A nanobody against the NUDIX enzyme YjhB

The starting design is a 113-residue nanobody modelled against YjhB, a NUDIX-family ADP-ribose pyrophosphatase from Rhizobiaceae, where it sits across a helical surface and the neighbouring loops. All structures and outcomes here are computed predictions of that interface, not measurements.

Target sequence: MTASPPPALASSAIVVRNGRYLLVRRSKPPSADMFAFPGGRAEPGETPAETAVRELFEETGITGSVPVLFATYDLPVDTADGAGGRHFFLSVFRVEADIDAEAVAGDDAASLGWYTAAEIADLPAPPSVRDCIARLEAMRE

Starting nanobody: DVQLVESGGGLVQPGGSLRLSCAASESIAGIYILAWYRQGPGEQRELVAVIFLGGTTKYADSVKGRFTISRDNAKNMVYLLMSNLRPEDTAVYYCNRGRSRPWGQGTQVTVSS

Co-folded model of the target and the binder:
């Protein structure tokens, strides 16, 4: 009998432009149609910062820089079928991007867009995204 | 800003091999994204291969199994090894930090008999 597997490592990237946050709409289950920061699973040997910048590029075409850790989340499996699901540890980075970078939706995203906090309140988004937005909006006041 | 200069293009027969080089003006050791793009006549520039700081590589479906991107941080070089070349690989090839302007002049690869 083995212990539960350790969480899979994931990172995401917060990019802000003119008071708007870059979000991608997921295209695949289990999170289909959820809006989230660009991000995904770490590849072997990647640091969390490297994962964030790579996933931002893969999903949006944006070259990010200066990743700064903003928040972490322990995301247990939310599955009705129980065992065998995927437990994630998520590292969220603030990432700078060139003002004139063109964003193009990648393979795992149905679409991408730039949203205000008010718009995001009306979108299906994970609690971690809502928490990050709330913290960032409070810092801007 | 890091300047990237492409070289190593030329005329090659179908089935042949060629190695493109990209020389950087500054250290690439901390650069998160380095990539090769190509643009055929009248076509849009397309991503061919990318190498990330952590070592992960990704390739366009059209070149998987035939092209290999690598980086040599000590020499500030990025390479694209192209094998089993086809006429449709004919293009100007560019090295870039991930769609970051300005683009270099590129290096022409022509695959014909």
């Amino acid at each position: 009998m083995t212990a539960s597997p350790p969480p899979a490592l994931a990172s995401s990237a917060i990019v802000v432009r003119n008071g708007r946050y870059l979000l991608v709409r997921r295209s695949k289950p289990p999170s289909a149609d959820m809006f989230a920061f660009p991000g995904g699973r770490a590849e072997p040997g990647e640091t969390p910062a490297e994962t964030a910048v790579r996933e931002l590029f893969e999903e949006t075409g944006i070259t990010g820089s200066v990743p700064v850790l903003f928040a972490t989340y322990d995301l247990p499996v939310d599955t009705a079928d129980g065992a065998g699901g995927r437990h994630f540890f998520l590292s969220v980075f603030r990432v700078e991007a060139d003002i004139d970078a063109e964003a193009v939706a990648g393979d795992d995203a149905a679409s991408l867009g730039w949203y205000t906090a008010a718009e995001i309140a009306d979108l299906p988004a994970p609690p971690s995204v809502r928490d990050c937005i709330a913290r960032l909006e409070a810092m801007r006041e | 800003d890091v300047q990237l200069v492409e070289s190593g293009g030329g005329l090659v027969q179908p089935g042949g091999s060629l190695r493109l080089s990209c020389a950087a003006s500054e250290s690439i050791a901390g650069i998160y994204i380095l990539a090769w793009y190509r643009q055929g006549p009248g076509e849009q520039r397309e991503l061919v291969a990318v190498i990330f700081l952590g070592g992960t590589t990704k390739y366009a479906d059209s070149v998987k199994g035939r092209f290999t991107i690598s980086r040599d941080n000590a020499k500030n070089m990025v390479y694209l090894l192209m094998s089993n070349l086809r006429p449709e690989d004919t293009a100007v090839y560019y090295c870039n930090r991930g769609r970051s302007r300005p683009w270099g002049q590129g290096t022409q690869v022509t695959v014909s008999s």

Numbering runs sequentially along each chain, without an antibody scheme. In the binder's CDR1, Y32 lies against target E50, V53 and P67, and I33 against target F57 and T63. In CDR2, F52 meets target R54 and F57, L53 meets target E50, T56 touches target E43 and R54, and K58 forms a salt bridge with target E43. In CDR3, R97 and G98 make backbone hydrogen bonds to target T63. This design is the first lead, and each substitution below is made in the binder of the current lead.

1. Problem: Is predicted binding preserved, improved or reduced following Y32→K and I33→T? Solution: Greatly reduced. These CDR1 residues cover target E50, V53, P67, F57 and T63, and the variant cannot be placed reliably. Putting a charge and a hydroxyl against a largely nonpolar patch is probably costly, though the two effects cannot be separated. The starting design remains the lead.

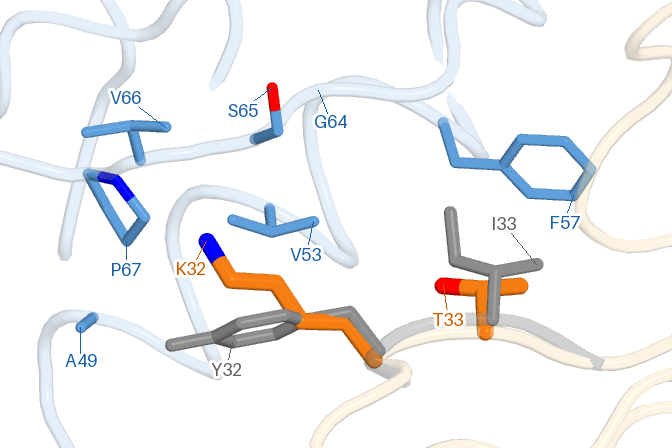
Y32→K and I33→T overlaid on the earlier pose near target V53, F57 and P67, with old side chains gray, new ones orange and target residues blue. Dashes in these pictures mark polar contacts in a single prediction; the text goes by what most predictions agree on, which may be fewer bonds.

2. Problem: Is the G54→L variant predicted to bind the target more strongly? Solution: No, it appears to bind far more weakly. Binder G54 in CDR2 only grazes target E50, and with leucine no dependable pose emerges. The loop may lack room for a bulky side chain here, so glycine stays.

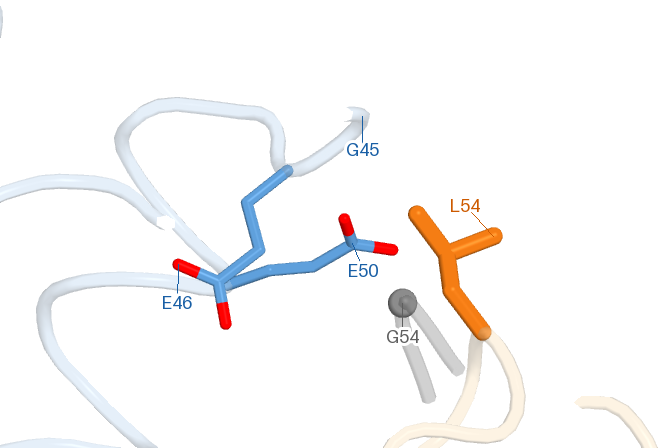
G54→L beside target G45, E46 and E50.

3. Problem: What happens to predicted binding in the Y32→I variant? Solution: It likely goes down. The tyrosine ring spans target E50, V53 and P67, while the isoleucine version has no trustworthy placement. Isoleucine is hydrophobic but short and branched, which suggests that nonpolar character alone is not enough. The lead is unchanged.

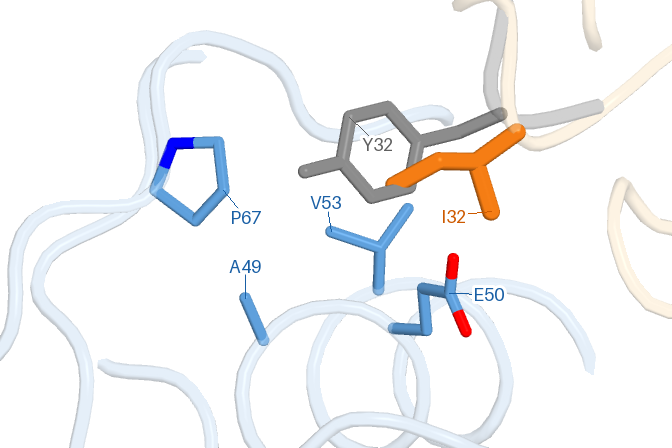
Y32→I with target A49, E50, V53 and P67.

4. Problem: Could you tell me whether I33→V with F52→E improves this binder's predicted affinity? Solution: No, predicted affinity drops sharply. Binder I33 and F52 both touch target F57, with F52 also resting on target R54, and the variant's position is uncertain. Glutamate could in principle pair with that arginine, but it removes a ring and brings negative charge to an acidic surface. Neither substitution is tested alone, and the pair is discarded.

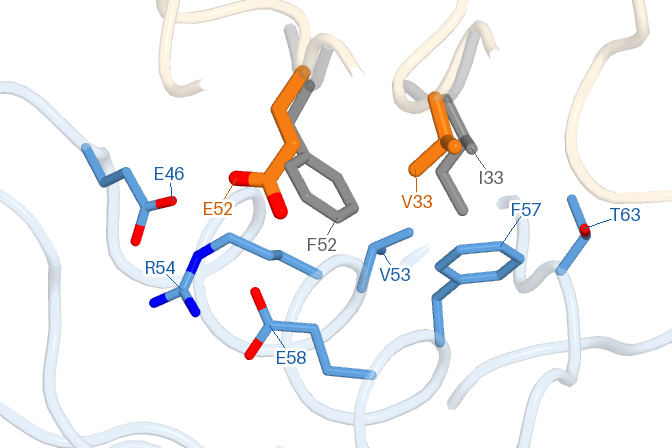
I33→V and F52→E overlaid on the earlier pose, near target R54, F57, E58 and T63.

5. Problem: Is modelled binding preserved, improved or reduced following Y32→L? Solution: Reduced, by a wide margin. The ring's contacts with target E50, V53 and P67 give way to an unresolved pose. Like isoleucine, leucine lacks a broad, flat face, although the contacts do not explain why it fares worse still. Tyrosine stays.

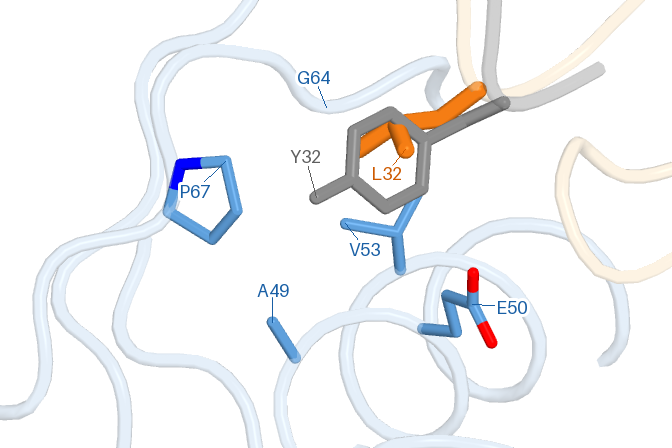
Y32→L with target E50, V53 and P67.

6. Problem: Is the variant with I33→V and R99→N predicted to bind more strongly? Solution: Yes, it appears to. Binder V33 keeps isoleucine's contacts with target F57 and T63, and binder V50 now reaches F57 too. In CDR3, R99 only brushes target G61 and V104, and N99 has no consistent partner. The smaller valine may let the binder settle closer around F57, but either substitution could be responsible. Both enter the current lead.

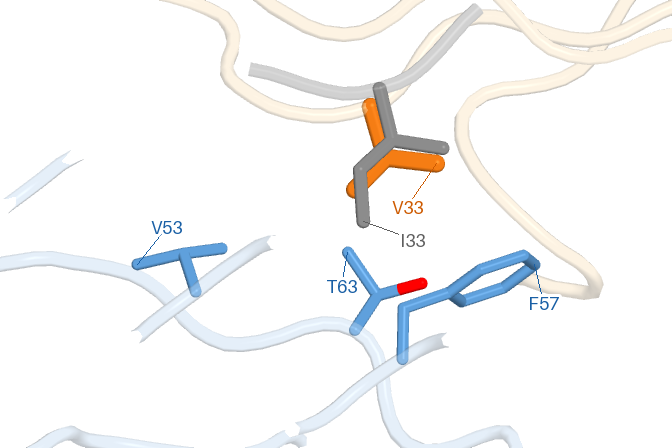
I33→V with target V53, F57 and T63.

7. Problem: What happens to computed binding with G54→P and R97→N? Solution: It likely goes down. Binder P54 rests against target E46 and E50, where glycine hardly touches E50, and N97 keeps the backbone hydrogen bond to target T63. However, binder T56 loses contact with target R54. Proline may reshape CDR2 at a neighbour's expense, though the loss of the arginine could also matter. Neither is kept.

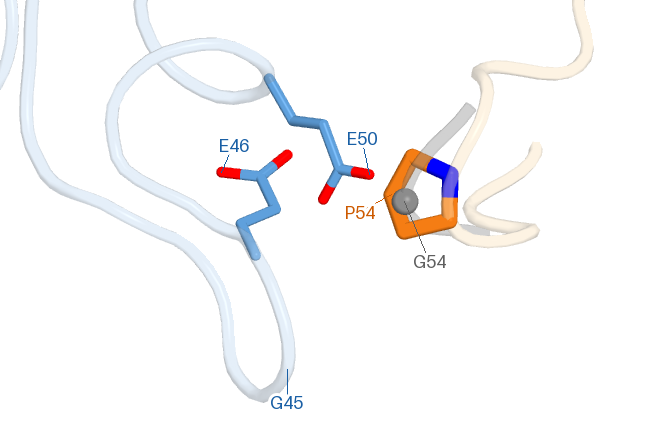
G54→P beside target G45, E46 and E50.

8. Problem: Can you say whether Y32→N with S100→E improves predicted affinity? Solution: No, predicted affinity falls steeply. Binder N32 keeps target V53 and hydrogen-bonds to the backbone of target G64, but no longer reaches E50 or P67. In CDR3, S100 hydrogen-bonds to target D98, whereas E100 merely skims target T63. Lost ring coverage and an acid placed near an acid may both contribute. The current lead stands.

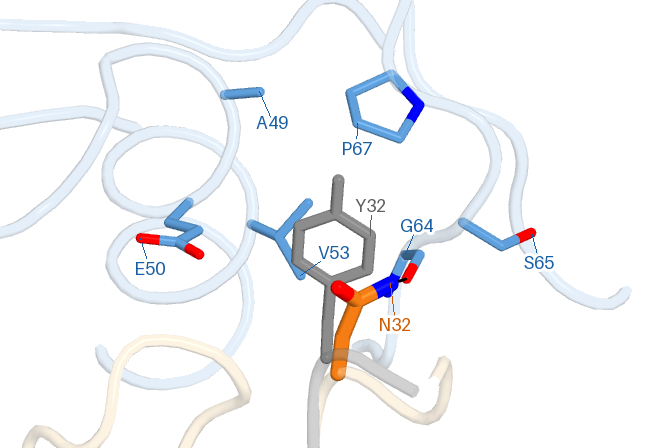
Y32→N with target E50, V53, G64 and P67.

9. Problem: Is predicted binding preserved, improved or reduced following Y32→K alone? Solution: Heavily reduced. Without the ring on target E50, V53 and P67, the model finds no reliable arrangement. This time the lysine is isolated, and it is enough to do the damage. A flexible, charged chain seems a poor cover for valine and proline, even with a glutamate nearby. Tyrosine is retained.

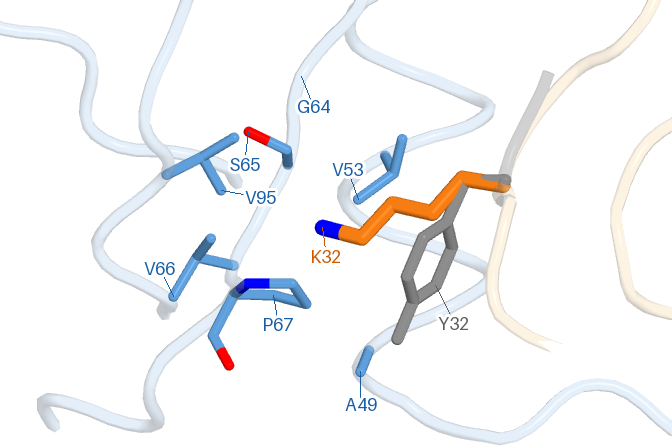
Y32→K overlaid on the earlier pose, near target V53, G64 and P67.

10. Problem: Is the variant with Y32→R and L53→K predicted to bind more strongly? Solution: No, it appears to bind much more weakly. Both original residues touch target E50, so positive charges look plausible, yet the variant has no convincing pose. Given the other results at binder position 32, losing tyrosine is the likelier cause, and the pair says little about K53 itself. It is set aside.

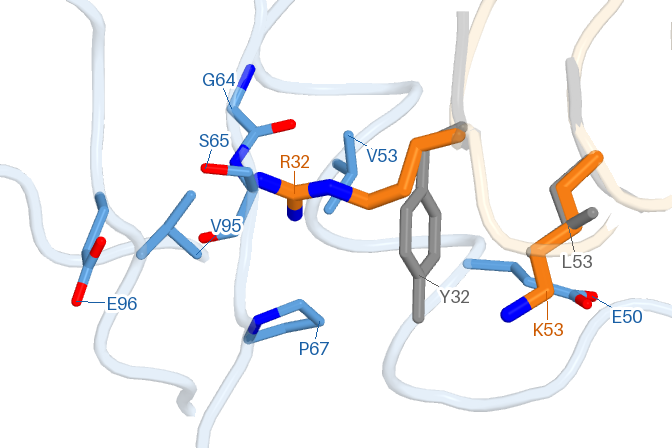
Y32→R and L53→K overlaid on the earlier pose, near target E50, V53 and P67.

11. Problem: What happens to modelled binding in the V50→Y variant? Solution: It likely goes far down. Binder V50, at the edge of CDR2, lies against target F57, and with tyrosine the complex cannot be modelled with confidence. Aromatic rings can stack well, but binder V33 and F52 already flank F57, so there is probably too little room. Valine stays.

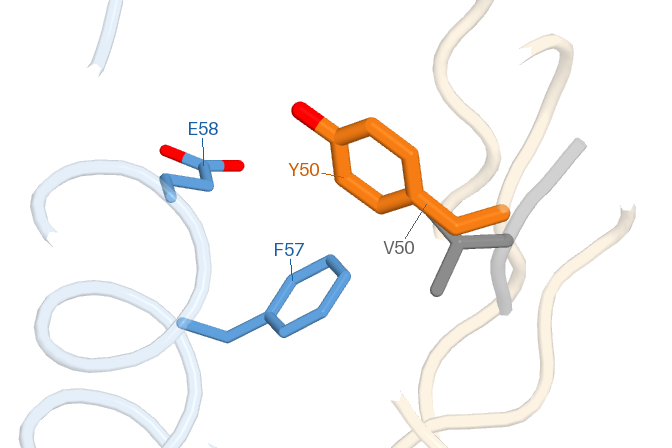
V50→Y beside target F57 and E58.

12. Problem: Would you tell me whether L53→P with G54→M improves predicted affinity? Solution: No, predicted affinity drops a long way. Binder L53 leans on target E50 and G54 just grazes it, while the variant has no secure placement. Proline restricts the backbone and methionine replaces a flexible glycine, so either might distort CDR2. The current lead is unchanged.

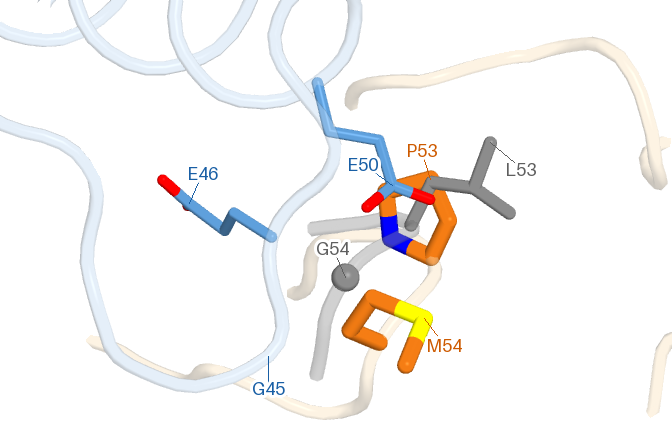
L53→P and G54→M beside target G45, E46 and E50.

13. Problem: Is computed binding preserved, improved or reduced following L53→K and S100→T? Solution: Improved. Binder K53 still lies along target E50, as leucine does, and adds a salt bridge to it. Binder T100 exchanges serine's hydrogen bond to target D98 for simple contact. Lysine's hydrocarbon stem and charged tip suit a glutamate, making it the more plausible source of the gain, though it is not tested alone. Both join the current lead.

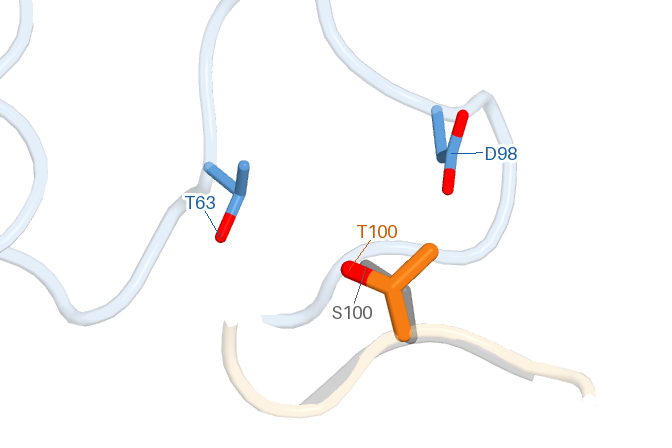
S100→T with target T63 and D98.

14. Problem: Is the K58→R variant predicted to bind the target more strongly? Solution: Yes, it appears to bind more strongly. In the current lead, binder K58 has only faint contact with target E43 and E58. Arginine forms salt bridges with both and lies against target E58. Binder F52 also gains target E58, and framework residue L47 gains target F57. Arginine's broad charged group seems to span the two acids well enough to offset the nearby positive charge of target R54. The substitution is carried forward.

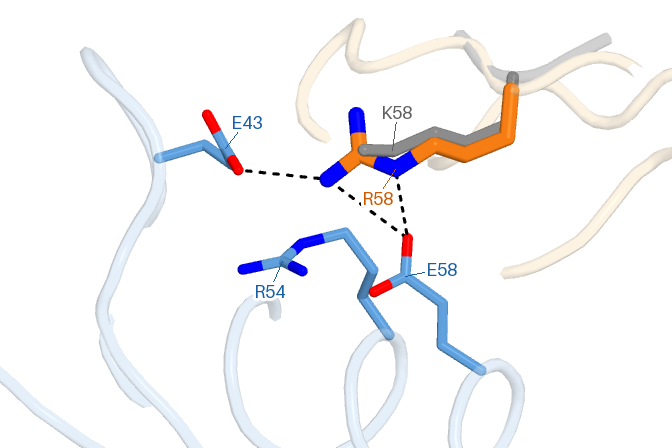
K58→R with target E43, R54 and E58.

15. Problem: What happens to predicted binding with Y32→R and G98→L? Solution: It likely falls a great deal. The lead has the Y32 ring on target E50, V53 and P67 and a backbone hydrogen bond from G98 to target T63, whereas the variant's pose is unreliable. Leucine may crowd CDR3, but losing the ring could account for the result by itself. Neither is adopted.

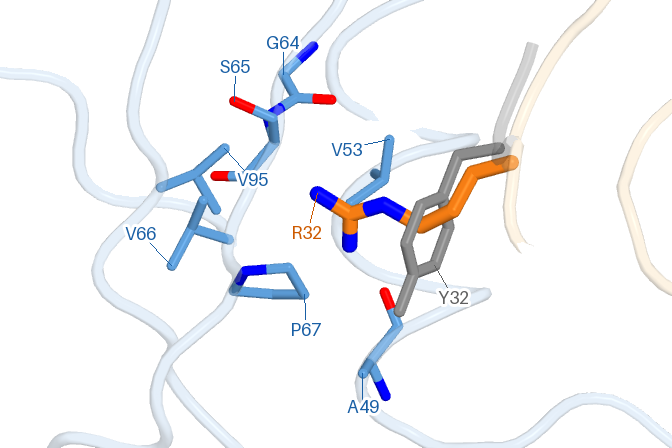
Y32→R overlaid on the earlier pose, near target V53, G64 and P67.

16. Problem: Could you say whether V33→A with V50→L improves predicted affinity? Solution: No, predicted affinity drops markedly. Both binder valines touch target F57, with V33 also meeting target T63, and the variant cannot be positioned with confidence. Shrinking one and enlarging the other does not appear to balance out, perhaps because the fit depends on shape as well as volume. Both valines stay.

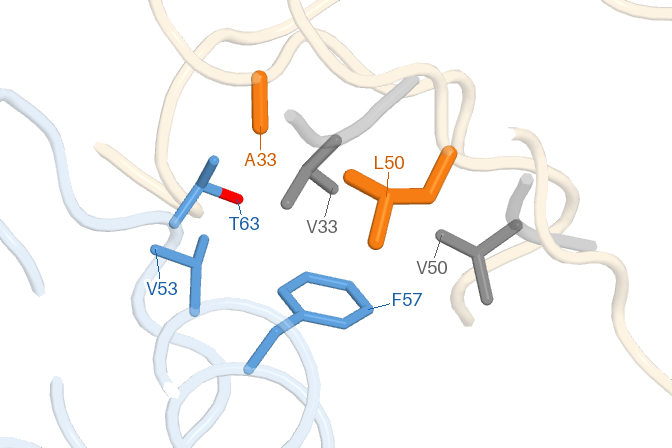
V33→A and V50→L with target V53, F57 and T63.

17. Problem: Is modelled binding preserved, improved or reduced following Y32→F and T100→I? Solution: Roughly preserved. Binder F32 meets target E50, V53 and P67 just as tyrosine does, suggesting that the ring matters more than its hydroxyl. Binder I100 rests on target T63, where T100 only brushes T63 and D98. With no clear gain, the current lead stands.

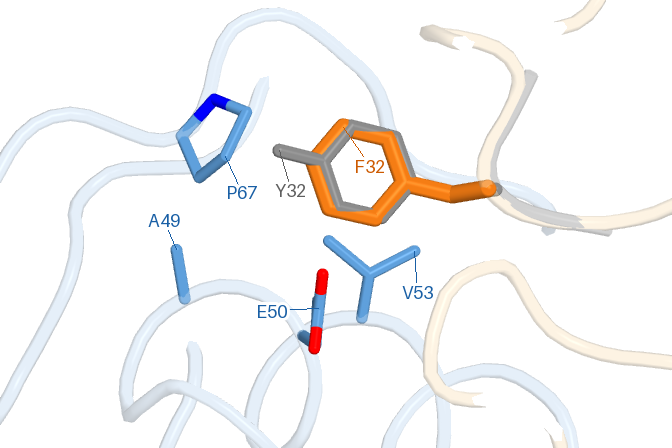
Y32→F with target A49, E50, V53 and P67.

The best design overall is design 14, which carries I33→V, L53→K, K58→R, R99→N and S100→T. It is predicted to bind far better than the start, and its interface is modelled with confidence.

Final nanobody: DVQLVESGGGLVQPGGSLRLSCAASESIAGIYVLAWYRQGPGEQRELVAVIFKGGTTRYADSVKGRFTISRDNAKNMVYLLMSNLRPEDTAVYYCNRGNTRPWGQGTQVTVSS

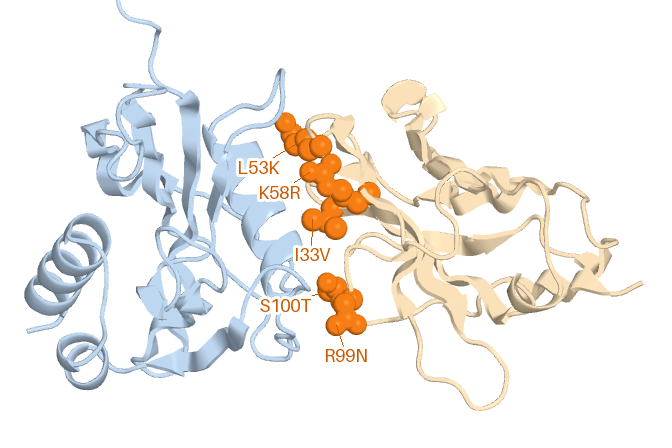
The whole final complex, with the target pale blue, the binder pale orange and side chains that differ from the start as orange spheres.

For this target, the predictions favor an aromatic ring at binder position 32, covering target E50, V53 and P67. Tyrosine serves, and phenylalanine appears comparable. Around target F57 they favor a close nonpolar fit from binder V33, L47, V50 and F52. Positive side chains suit the acids bordering this patch: binder R58 for target E43 and E58 and, less certainly, binder K53 for target E50. Binder T56 supports the contact with target E43 and R54, while R97 and G98 hold target T63 through backbone hydrogen bonds.

The predictions disfavor aliphatic or charged replacements for the ring at binder position 32, a bulky residue at 50, and replacing glycine at 54. Designs with alanine or threonine at 33, glutamate at 52 or 100, asparagine at 32 or 97, proline at 53 or leucine at 98 also fare worse, but each carries a second substitution, so those warnings are less firm.